Q: The target is a SnoaL-like domain-containing protein from Rhodoplanes.

Target sequence: MVAEPNGGGGRDRGALLQVLTALEVDYWHEVDLHHGREGHGFYVPDGLFVIGDTRMEGRDAVRGFYAWREARGARTARHVVTNFRIDRAGEDEATLRCILLLYAADGEPVLPSLPAIMIADVTSDCVRQDGRWLYRSHVLTPVFMGGVAPTIPPAAEP

Starting minibinder: SKLGIKTPEQLFGFLLAANAILKDPELFGLSPEEIEELRKDLNDELKKFFEKNPEYQEKYEKHLAQ

Predicted starting complex, target first:
């Protein structure tokens, strides 16, 4: 291995981290506060949004997914993203990783405090086009779903 | 409808998303009854959509092949 010292790369990586974190935060802001109606614009035209085994290919499918979620009724959601790191970086391509905590329930604020309905690993494969970073692929891999699992198995009946 | 769908493009996007959701519907909290209802509705709506918008059939098939 003959990698250069990370001094200059460290500063460049820090600035890149800031920009890509802003992309991810702005995306979930659009989803949480604007029903995701413009969320498809965060993707390249043939961009991919994945949740588990559900694959939305292209801007039309992303737009349709958020339309479907909005059509199911009044829902409050907060996508809390954290633990950002750059996994790979090139000149106009980069991979951002983060952890996502999704809190959601039917109705309008203020709602009861409930456990996250999903905690997911996020991989954001991003490209820079015309000075703007966009998702080429945005993959949510569920790690925890639907509430608090028992920490001890239920006792067997006698 | 509650969807606010105004254009063929918006309806097409909704149909693509419904197809994708049906790949892993329990992830989105759908009951077995809701899954069957969505599957039937999707099939019915796809047929009606392509009758009115035949230019979208090839585009849809491309999405399925991906």
């Amino acid at each position: 291995m003959v990698a250069e010292p990370n001094g200059g790369g460290g500063r460049d990586r820090g600035a890149l981290l800031q920009v890509l974190t802003a992309l991810e935060v702005d995306y979930w802001h659009e989803v949480d506060l604007h029903h995701g109606r413009e969320g498809h614009g965060f993707y390249v035209p043939d961009g991919l949004f994945v949740i588990g085994d559900t694959r939305m290919e292209g801007r039309d499918a992303v737009r349709g997914f958020y339309a479907w979620r909005e059509a199911r009724g009044a829902r409050t959601a907060r996508h809390v993203v954290t633990n950002f790191r750059i996994d790979r970086a090139g000149e106009d391509e980069a991979t951002l990783r983060c952890i996502l905590l999704l809190y959601a329930a039917d109705g309008e604020p203020v709602l009861p405090s409930l456990p996250a309905i999903m905690i997911a690993d996020v991989t954001s494969d991003c490209v820079r086009q015309d000075g703007r970073w966009l998702y080429r692929s945005h993959v949510l891999t569920p790690v925890f779903m639907g509430g608090v699992a028992p920490t001890i198995p239920p006792a067997a009946e006698p | 409808s509650k969807l606010g769908i105004k254009t063929p493009e918006q309806l097409f996007g909704f149909l693509l998303a419904a197809n994708a959701i049906l790949k892993d519907p329990e992830l989105f909290g759908l009951s077995p009854e809701e899954i069957e209802e969505l599957r039937k509705d999707l099939n019915d709506e796809l047929k009606k959509f392509f009758e009115k918008n035949p230019e979208y059939q090839e585009k849809y098939e491309k999405h399925l092949a991906q």

A: All structures and outcomes here are computed predictions, and none has been confirmed by experiment.

Q: Leu38, in the binder's second helix, has no steady contact with the target. What does Leu38Gln do?

A: Predicted binding is improved, and this candidate becomes the parent. Gln38 hydrogen-bonds to target Trp68, which leucine's side chain cannot do. That probably outweighs losing binder Ala20's backbone hydrogen bond to target Thr54 and binder Asp24's packing on target Asp53.

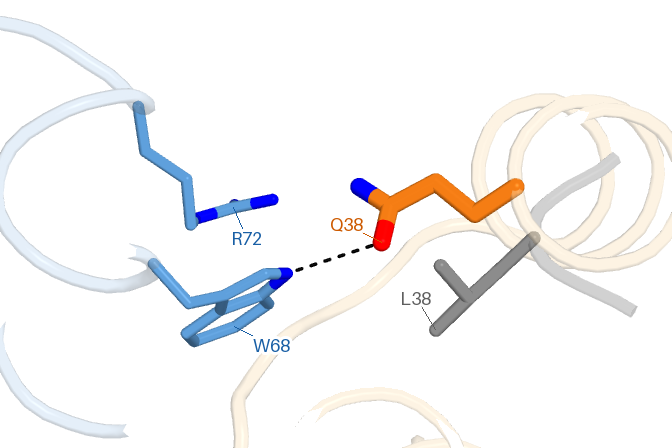
Leu38Gln near target Trp68 and Arg72, with the old side chain gray, the new one orange and target residues blue. The close-ups each come from a single predicted structure, whose polar contacts are dashed; a bond that most other predictions lack is treated as absent in the text.

Q: Phe14, in the binder's first helix, rests against target Gly64, Ala67 and Trp68. What about Phe14Tyr?

A: It is expected to help, and is carried forward. Tyrosine keeps the same partners, while binder Asp24 no longer sits close to the like-charged target Asp53. The added hydroxyl shows no hydrogen bond to the target, so the reason is uncertain.

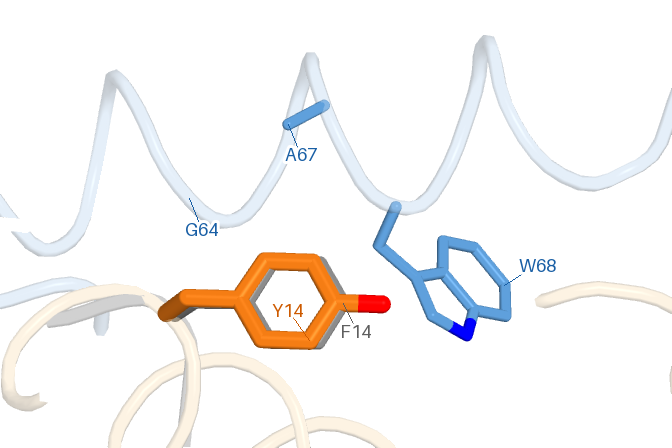
Phe14Tyr with target Gly64, Ala67 and Trp68.

Q: Binder Gln10, in the same helix, lies against target Arg63. How does Gln10Glu fare?

A: Predicted binding is reduced, so the parent stays. Glutamate keeps the packing and even forms a salt bridge with Arg63. Repulsion from nearby target Asp60, or the cost of shedding water from a charge, may exceed that benefit.

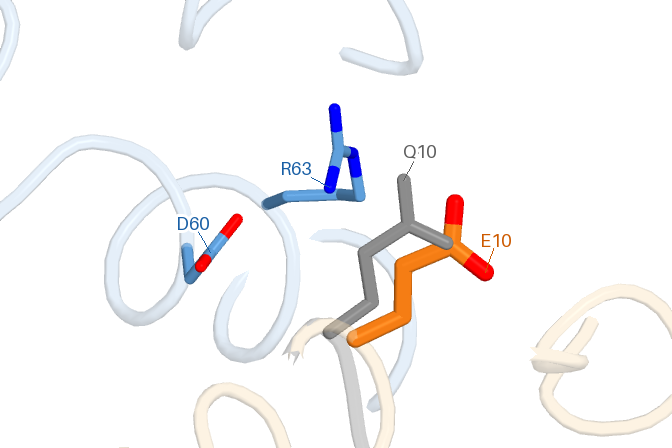
Gln10Glu beside target Asp60 and Arg63.

Q: Glu26 sits in a binder loop, without a lasting target contact. What happens with Glu26Arg?

A: This candidate is predicted to bind worse and is dropped. Arginine finds no partner either. Binder Asp24 is again near target Asp53, but the contacts offer no firm explanation.

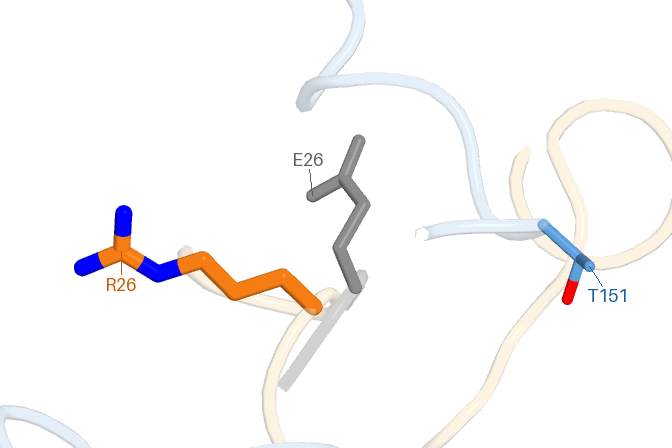
Glu26Arg with target Thr151.

Q: Binder Asp24, in that loop, only grazes target Thr54. What does Asp24Asn do?

A: Predicted binding is essentially unchanged, and the parent stays. Asparagine just brushes target Asp53 and Thr54, so the charge here seems to matter little.

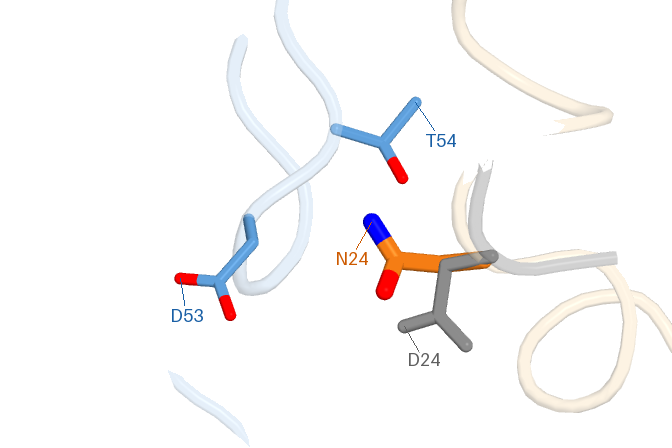
Asp24Asn near target Asp53 and Thr54.

Q: Back at binder Glu26, which has no steady partner, what about Glu26Asn?

A: Predicted binding is greatly reduced, and glutamate stays. Asn26 makes no steady contact; binder Ala20 regains its backbone bond to target Thr54, and binder Asp24 nears target Asp53. Glutamate may support the loop's shape, but the contacts don't explain so large a loss.

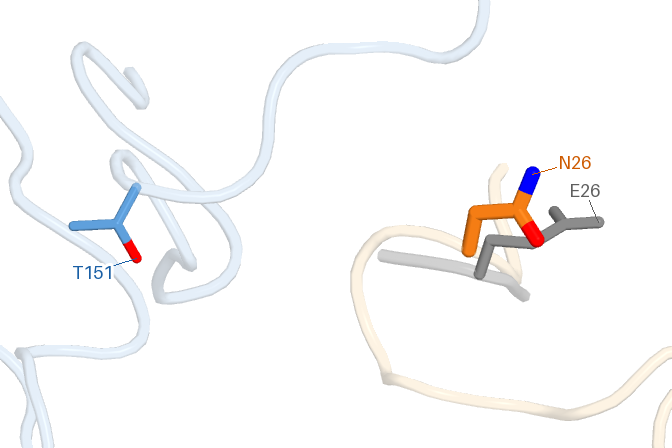
Glu26Asn with target Thr151.

Q: Ile21, in the binder's first helix, packs against target Phe65 and Trp68. What follows from Ile21Asp?

A: It is expected to hurt badly and is discarded. The binder adopts a different pose, in which Asp21 touches and hydrogen-bonds to Trp68 and forms salt bridges with target Arg69 and Arg72. The Phe65 contact is gone, and the new polar bonds apparently cannot replace hydrophobic packing against these aromatic rings.

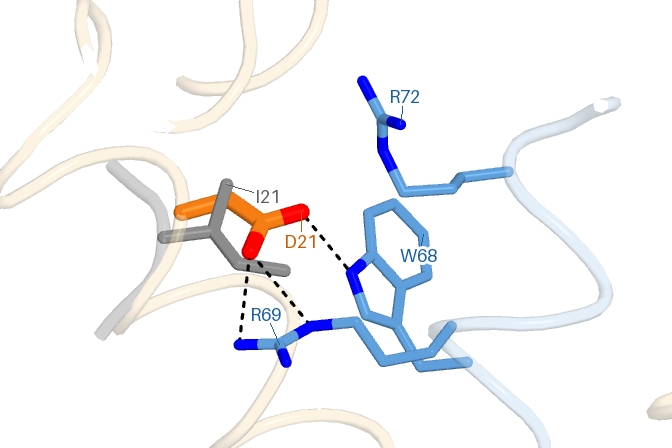
Ile21Asp with target Trp68, Arg69 and Arg72, the old binder overlaid on the new pose.

Q: Glu34, in the binder's second helix, forms a salt bridge with target Arg72. How does Glu34Trp fare?

A: It is predicted to bind far worse, so the parent stays. Trp34 lies against target Trp68 and Arg72, binder Tyr14 and Gln38 hydrogen-bond to Arg72, and binder Ala18 meets Trp68. However, the salt bridge disappears, and binder Phe28 and Gln38 both let go of Trp68. Those losses probably dominate.

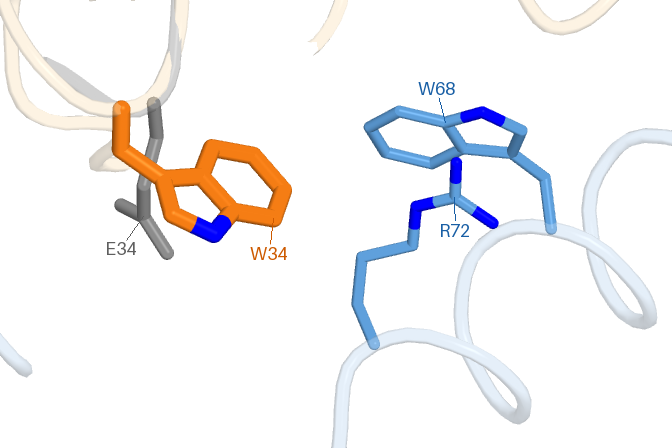
Glu34Trp with target Trp68 and Arg72.

Q: Ile5, in a loop near the binder's N-terminus, lightly touches target Arg63 and Ala67. What about Ile5Gln?

A: Predicted binding is reduced, and isoleucine stays. Glutamine grazes only Ala67, and binder Leu3 loses its contact with target Glu70. The hydrophobic isoleucine may help hold this end of the binder in place.

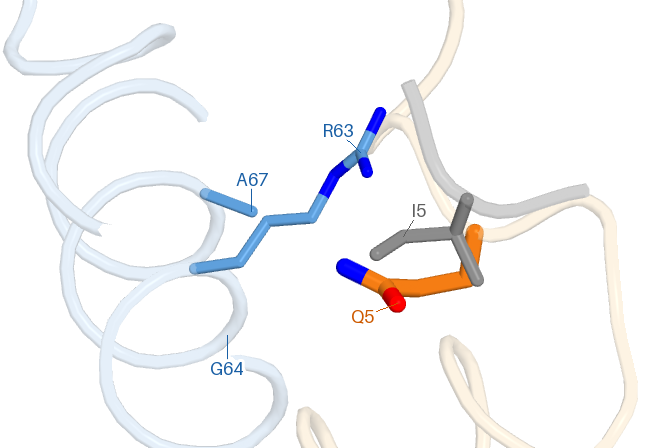
Ile5Gln near target Arg63, Gly64 and Ala67.

Q: Returning to binder Ile21 and its partners, target Phe65 and Trp68, what does Ile21Met do?

A: Predicted binding is sharply reduced, so it is dropped. Methionine touches both rings, and a backbone hydrogen bond appears between binder Phe28 and target Arg69, so the contacts alone don't explain the loss. Together with the aspartate result, this suggests that the site needs isoleucine's compact, branched shape as well as its hydrophobicity.

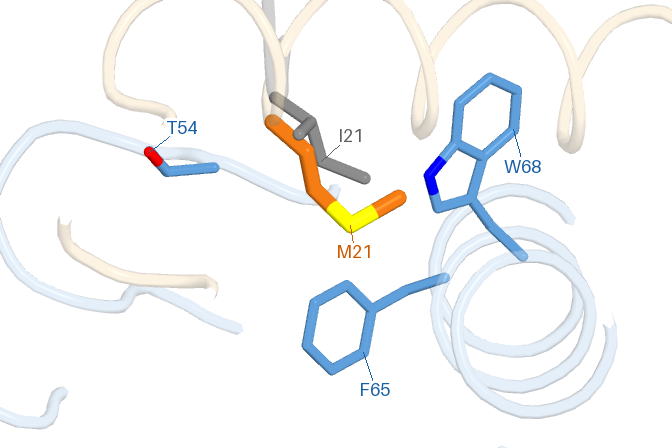
Ile21Met with target Thr54, Phe65 and Trp68.

Q: Ala20, in the binder's first helix, skims target Thr54 and Arg55. What happens with Ala20Phe?

A: It is expected to hurt considerably, and alanine stays. The ring packs against Arg55, and binder Glu9 now contacts target Asp60, another acid. A bulky side chain beside this target strand may disturb how the helix sits.

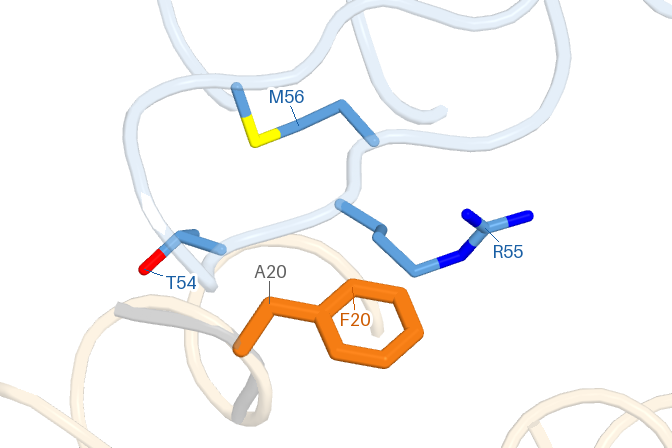
Ala20Phe beside target Thr54, Arg55 and Met56.

Q: What if binder Glu34, the salt-bridge partner of target Arg72, undergoes Glu34Pro?

A: That candidate is predicted to bind much worse and is set aside. Proline has no steady target contact. Binder Ala18 and Leu22 meet target Trp68, but binder Phe28 leaves it, and binder Gln38 switches its hydrogen bond from Trp68 to Arg72. Losing the salt bridge probably matters, and proline may also distort the helix.

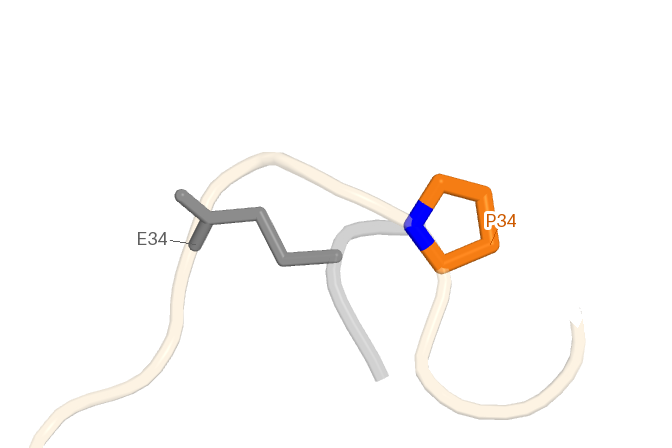
Glu34Pro, with the old binder overlaid on the new pose and no target residue close enough to draw.

Q: And Glu34Tyr, replacing that same partner of target Arg72?

A: Predicted binding is reduced, though less severely, and the parent stays. Tyrosine finds no steady partner. Binder Ala18 touches target Trp68, and binder Phe28 gains a backbone hydrogen bond with target Arg69. Each Glu34 substitution loses the salt bridge along with the Phe28 and Gln38 contacts to Trp68, suggesting that glutamate organizes this region.

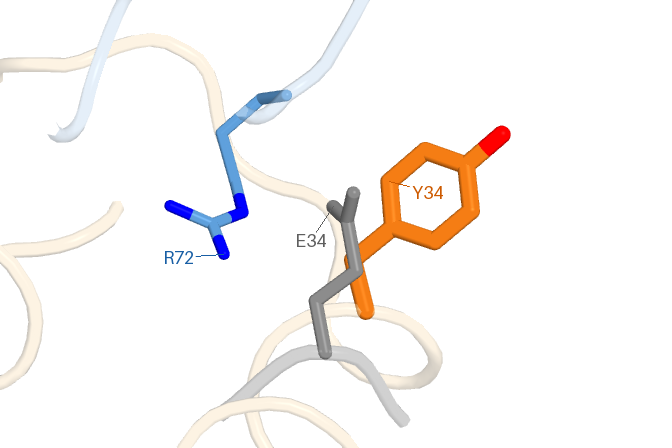
Glu34Tyr with target Arg72.

Q: Binder Tyr14 covers target Gly64, Ala67 and Trp68. What does Tyr14Arg do?

A: It is expected to hurt and is not kept. Arginine retains only Gly64, and binder Leu3 loses touch with target Glu70. An aromatic ring probably covers this largely nonpolar patch better than a flexible, charged chain.

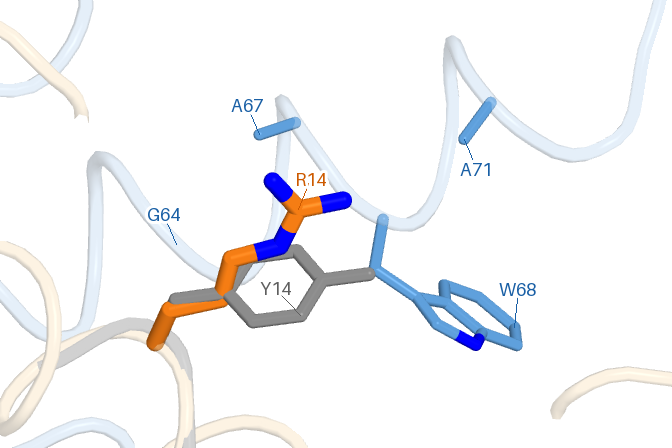
Tyr14Arg with target Gly64, Ala67, Trp68 and Ala71.

Q: Binder Gln10 still rests on target Arg63. How about Gln10Ala?

A: This candidate is predicted to bind worse, so glutamine stays. Alanine hardly reaches Arg63, binder Tyr14 loses target Gly64, and binder Asp24 approaches target Asp53. The shorter side chain likely gives up useful packing.

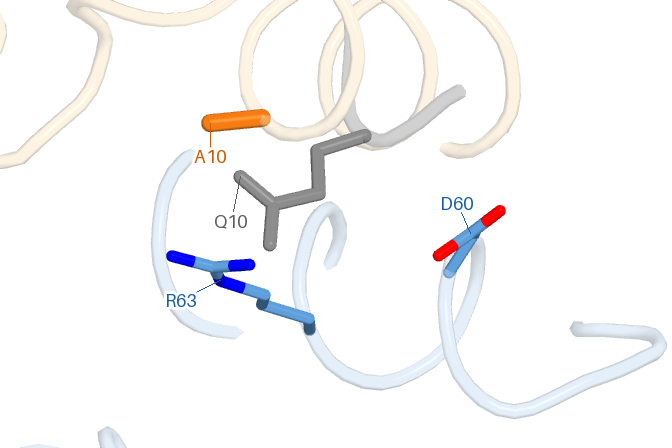
Gln10Ala near target Asp60 and Arg63.

Q: Ala18, in the binder's first helix, makes no steady target contact. What comes of Ala18Ile?

A: Predicted binding is improved, and this becomes the parent. Isoleucine reaches target Trp68, probably filling space beside the ring with hydrophobic surface. The gain comes even though binder Asp24 is again close to the like-charged target Asp53.

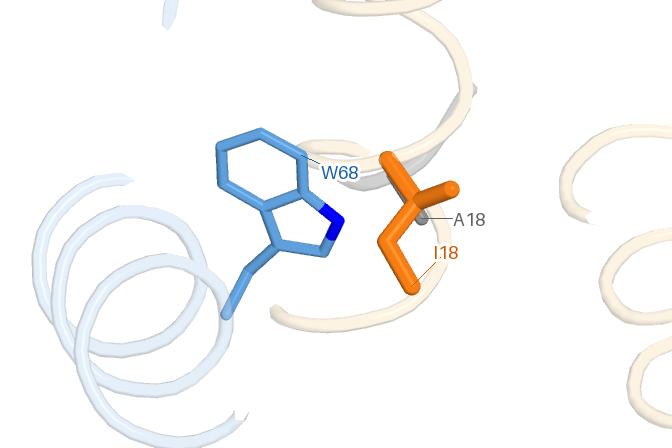
Ala18Ile with target Trp68.

Q: In this parent, binder Gln10 also packs against target Arg63. What does Gln10Asn do?

A: It is expected to hurt, and the parent stays. Asparagine trades the Arg63 packing for a hydrogen bond to target Asp60. Taken with glutamate and alanine, this suggests that both glutamine's length and its neutrality matter.

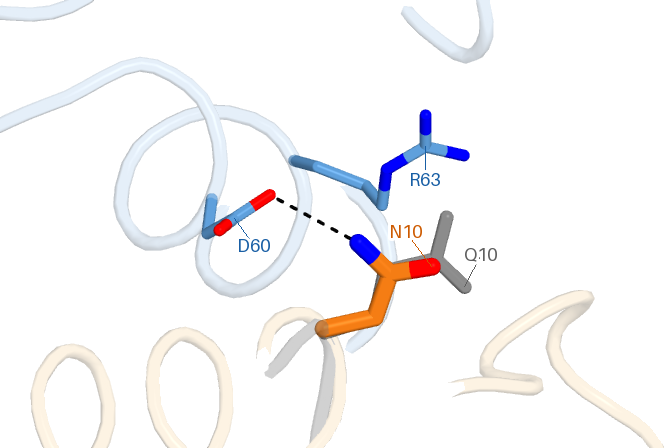
Gln10Asn with target Asp60 and Arg63.

Q: Leu15, in the binder's first helix, has no lasting target contact. What about Leu15Tyr?

A: Predicted binding is about the same, so leucine is retained. Tyrosine makes no steady contact either, consistent with a position outside the interface.

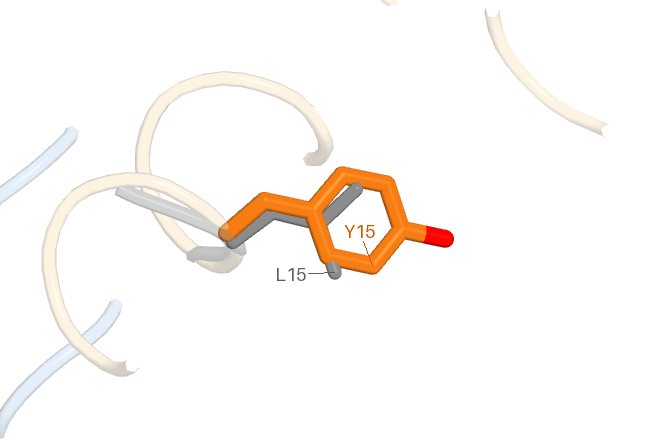
Leu15Tyr, with no target residue close enough to draw.

Q: Binder Asp24 now lies near the negative charge of target Asp53. What does Asp24Asn do in this parent?

A: Predicted binding is again effectively unchanged, and the parent stays. Asparagine removes the like-charge pairing and only brushes target Asp53 and Thr54, so that repulsion appears to cost little.

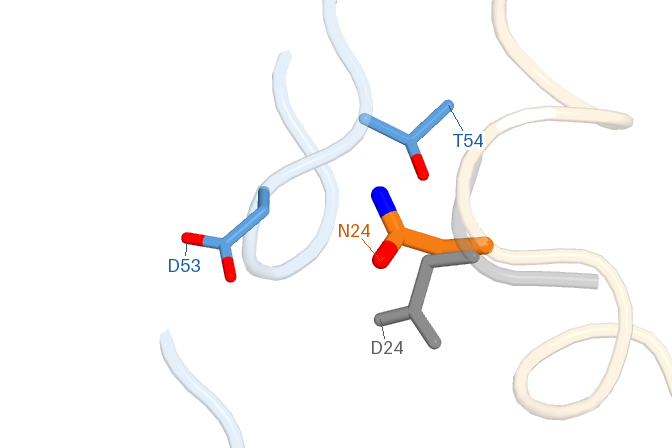
Asp24Asn beside target Asp53 and Thr54.

Q: Which design is best overall?

A: The one carrying Phe14Tyr + Ala18Ile + Leu38Gln. It is predicted to bind far better than the starting design, and its interface is modelled with confidence.

Final sequence: SKLGIKTPEQLFGYLLAINAILKDPELFGLSPEEIEEQRKDLNDELKKFFEKNPEYQEKYEKHLAQ

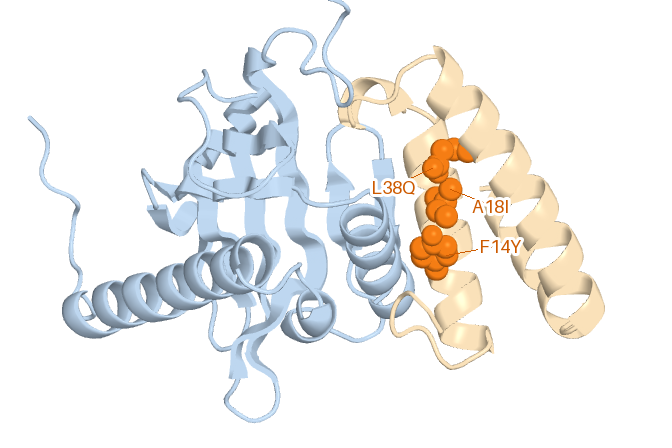
The final complex, with the target pale blue, the binder pale orange and side chains that differ from the start as orange spheres.

Q: What does this target want from a binder?

A: The predictions favor close packing around target Trp68, which every retained substitution touches. On the binder, that means an aromatic ring at 14, preferably tyrosine, isoleucines at 18 and 21, and a hydrogen-bonding glutamine at 38. They also favor binder Glu34 pairing with target Arg72, and the long, neutral binder Gln10 lying along target Arg63.

Other modelled contacts were not tested by substitution. Binder Ala17 sits against target Ala61, Gly64 and Phe65, binder Leu3 against target Ala67 and Ala71, and binder Leu30 against target Trp68. Binder Leu27 and Phe28 together cover target Ile51, Thr54, Phe65 and Met145.

The predictions disfavor aspartate or methionine at binder position 21, arginine at 14, bulk at 20, and replacing Ile5 or Glu26 despite their slight or absent contacts. Positions 15 and 24 tolerate the changes tried. A new salt bridge or hydrogen bond is not enough on its own here, particularly when existing packing is lost to make it.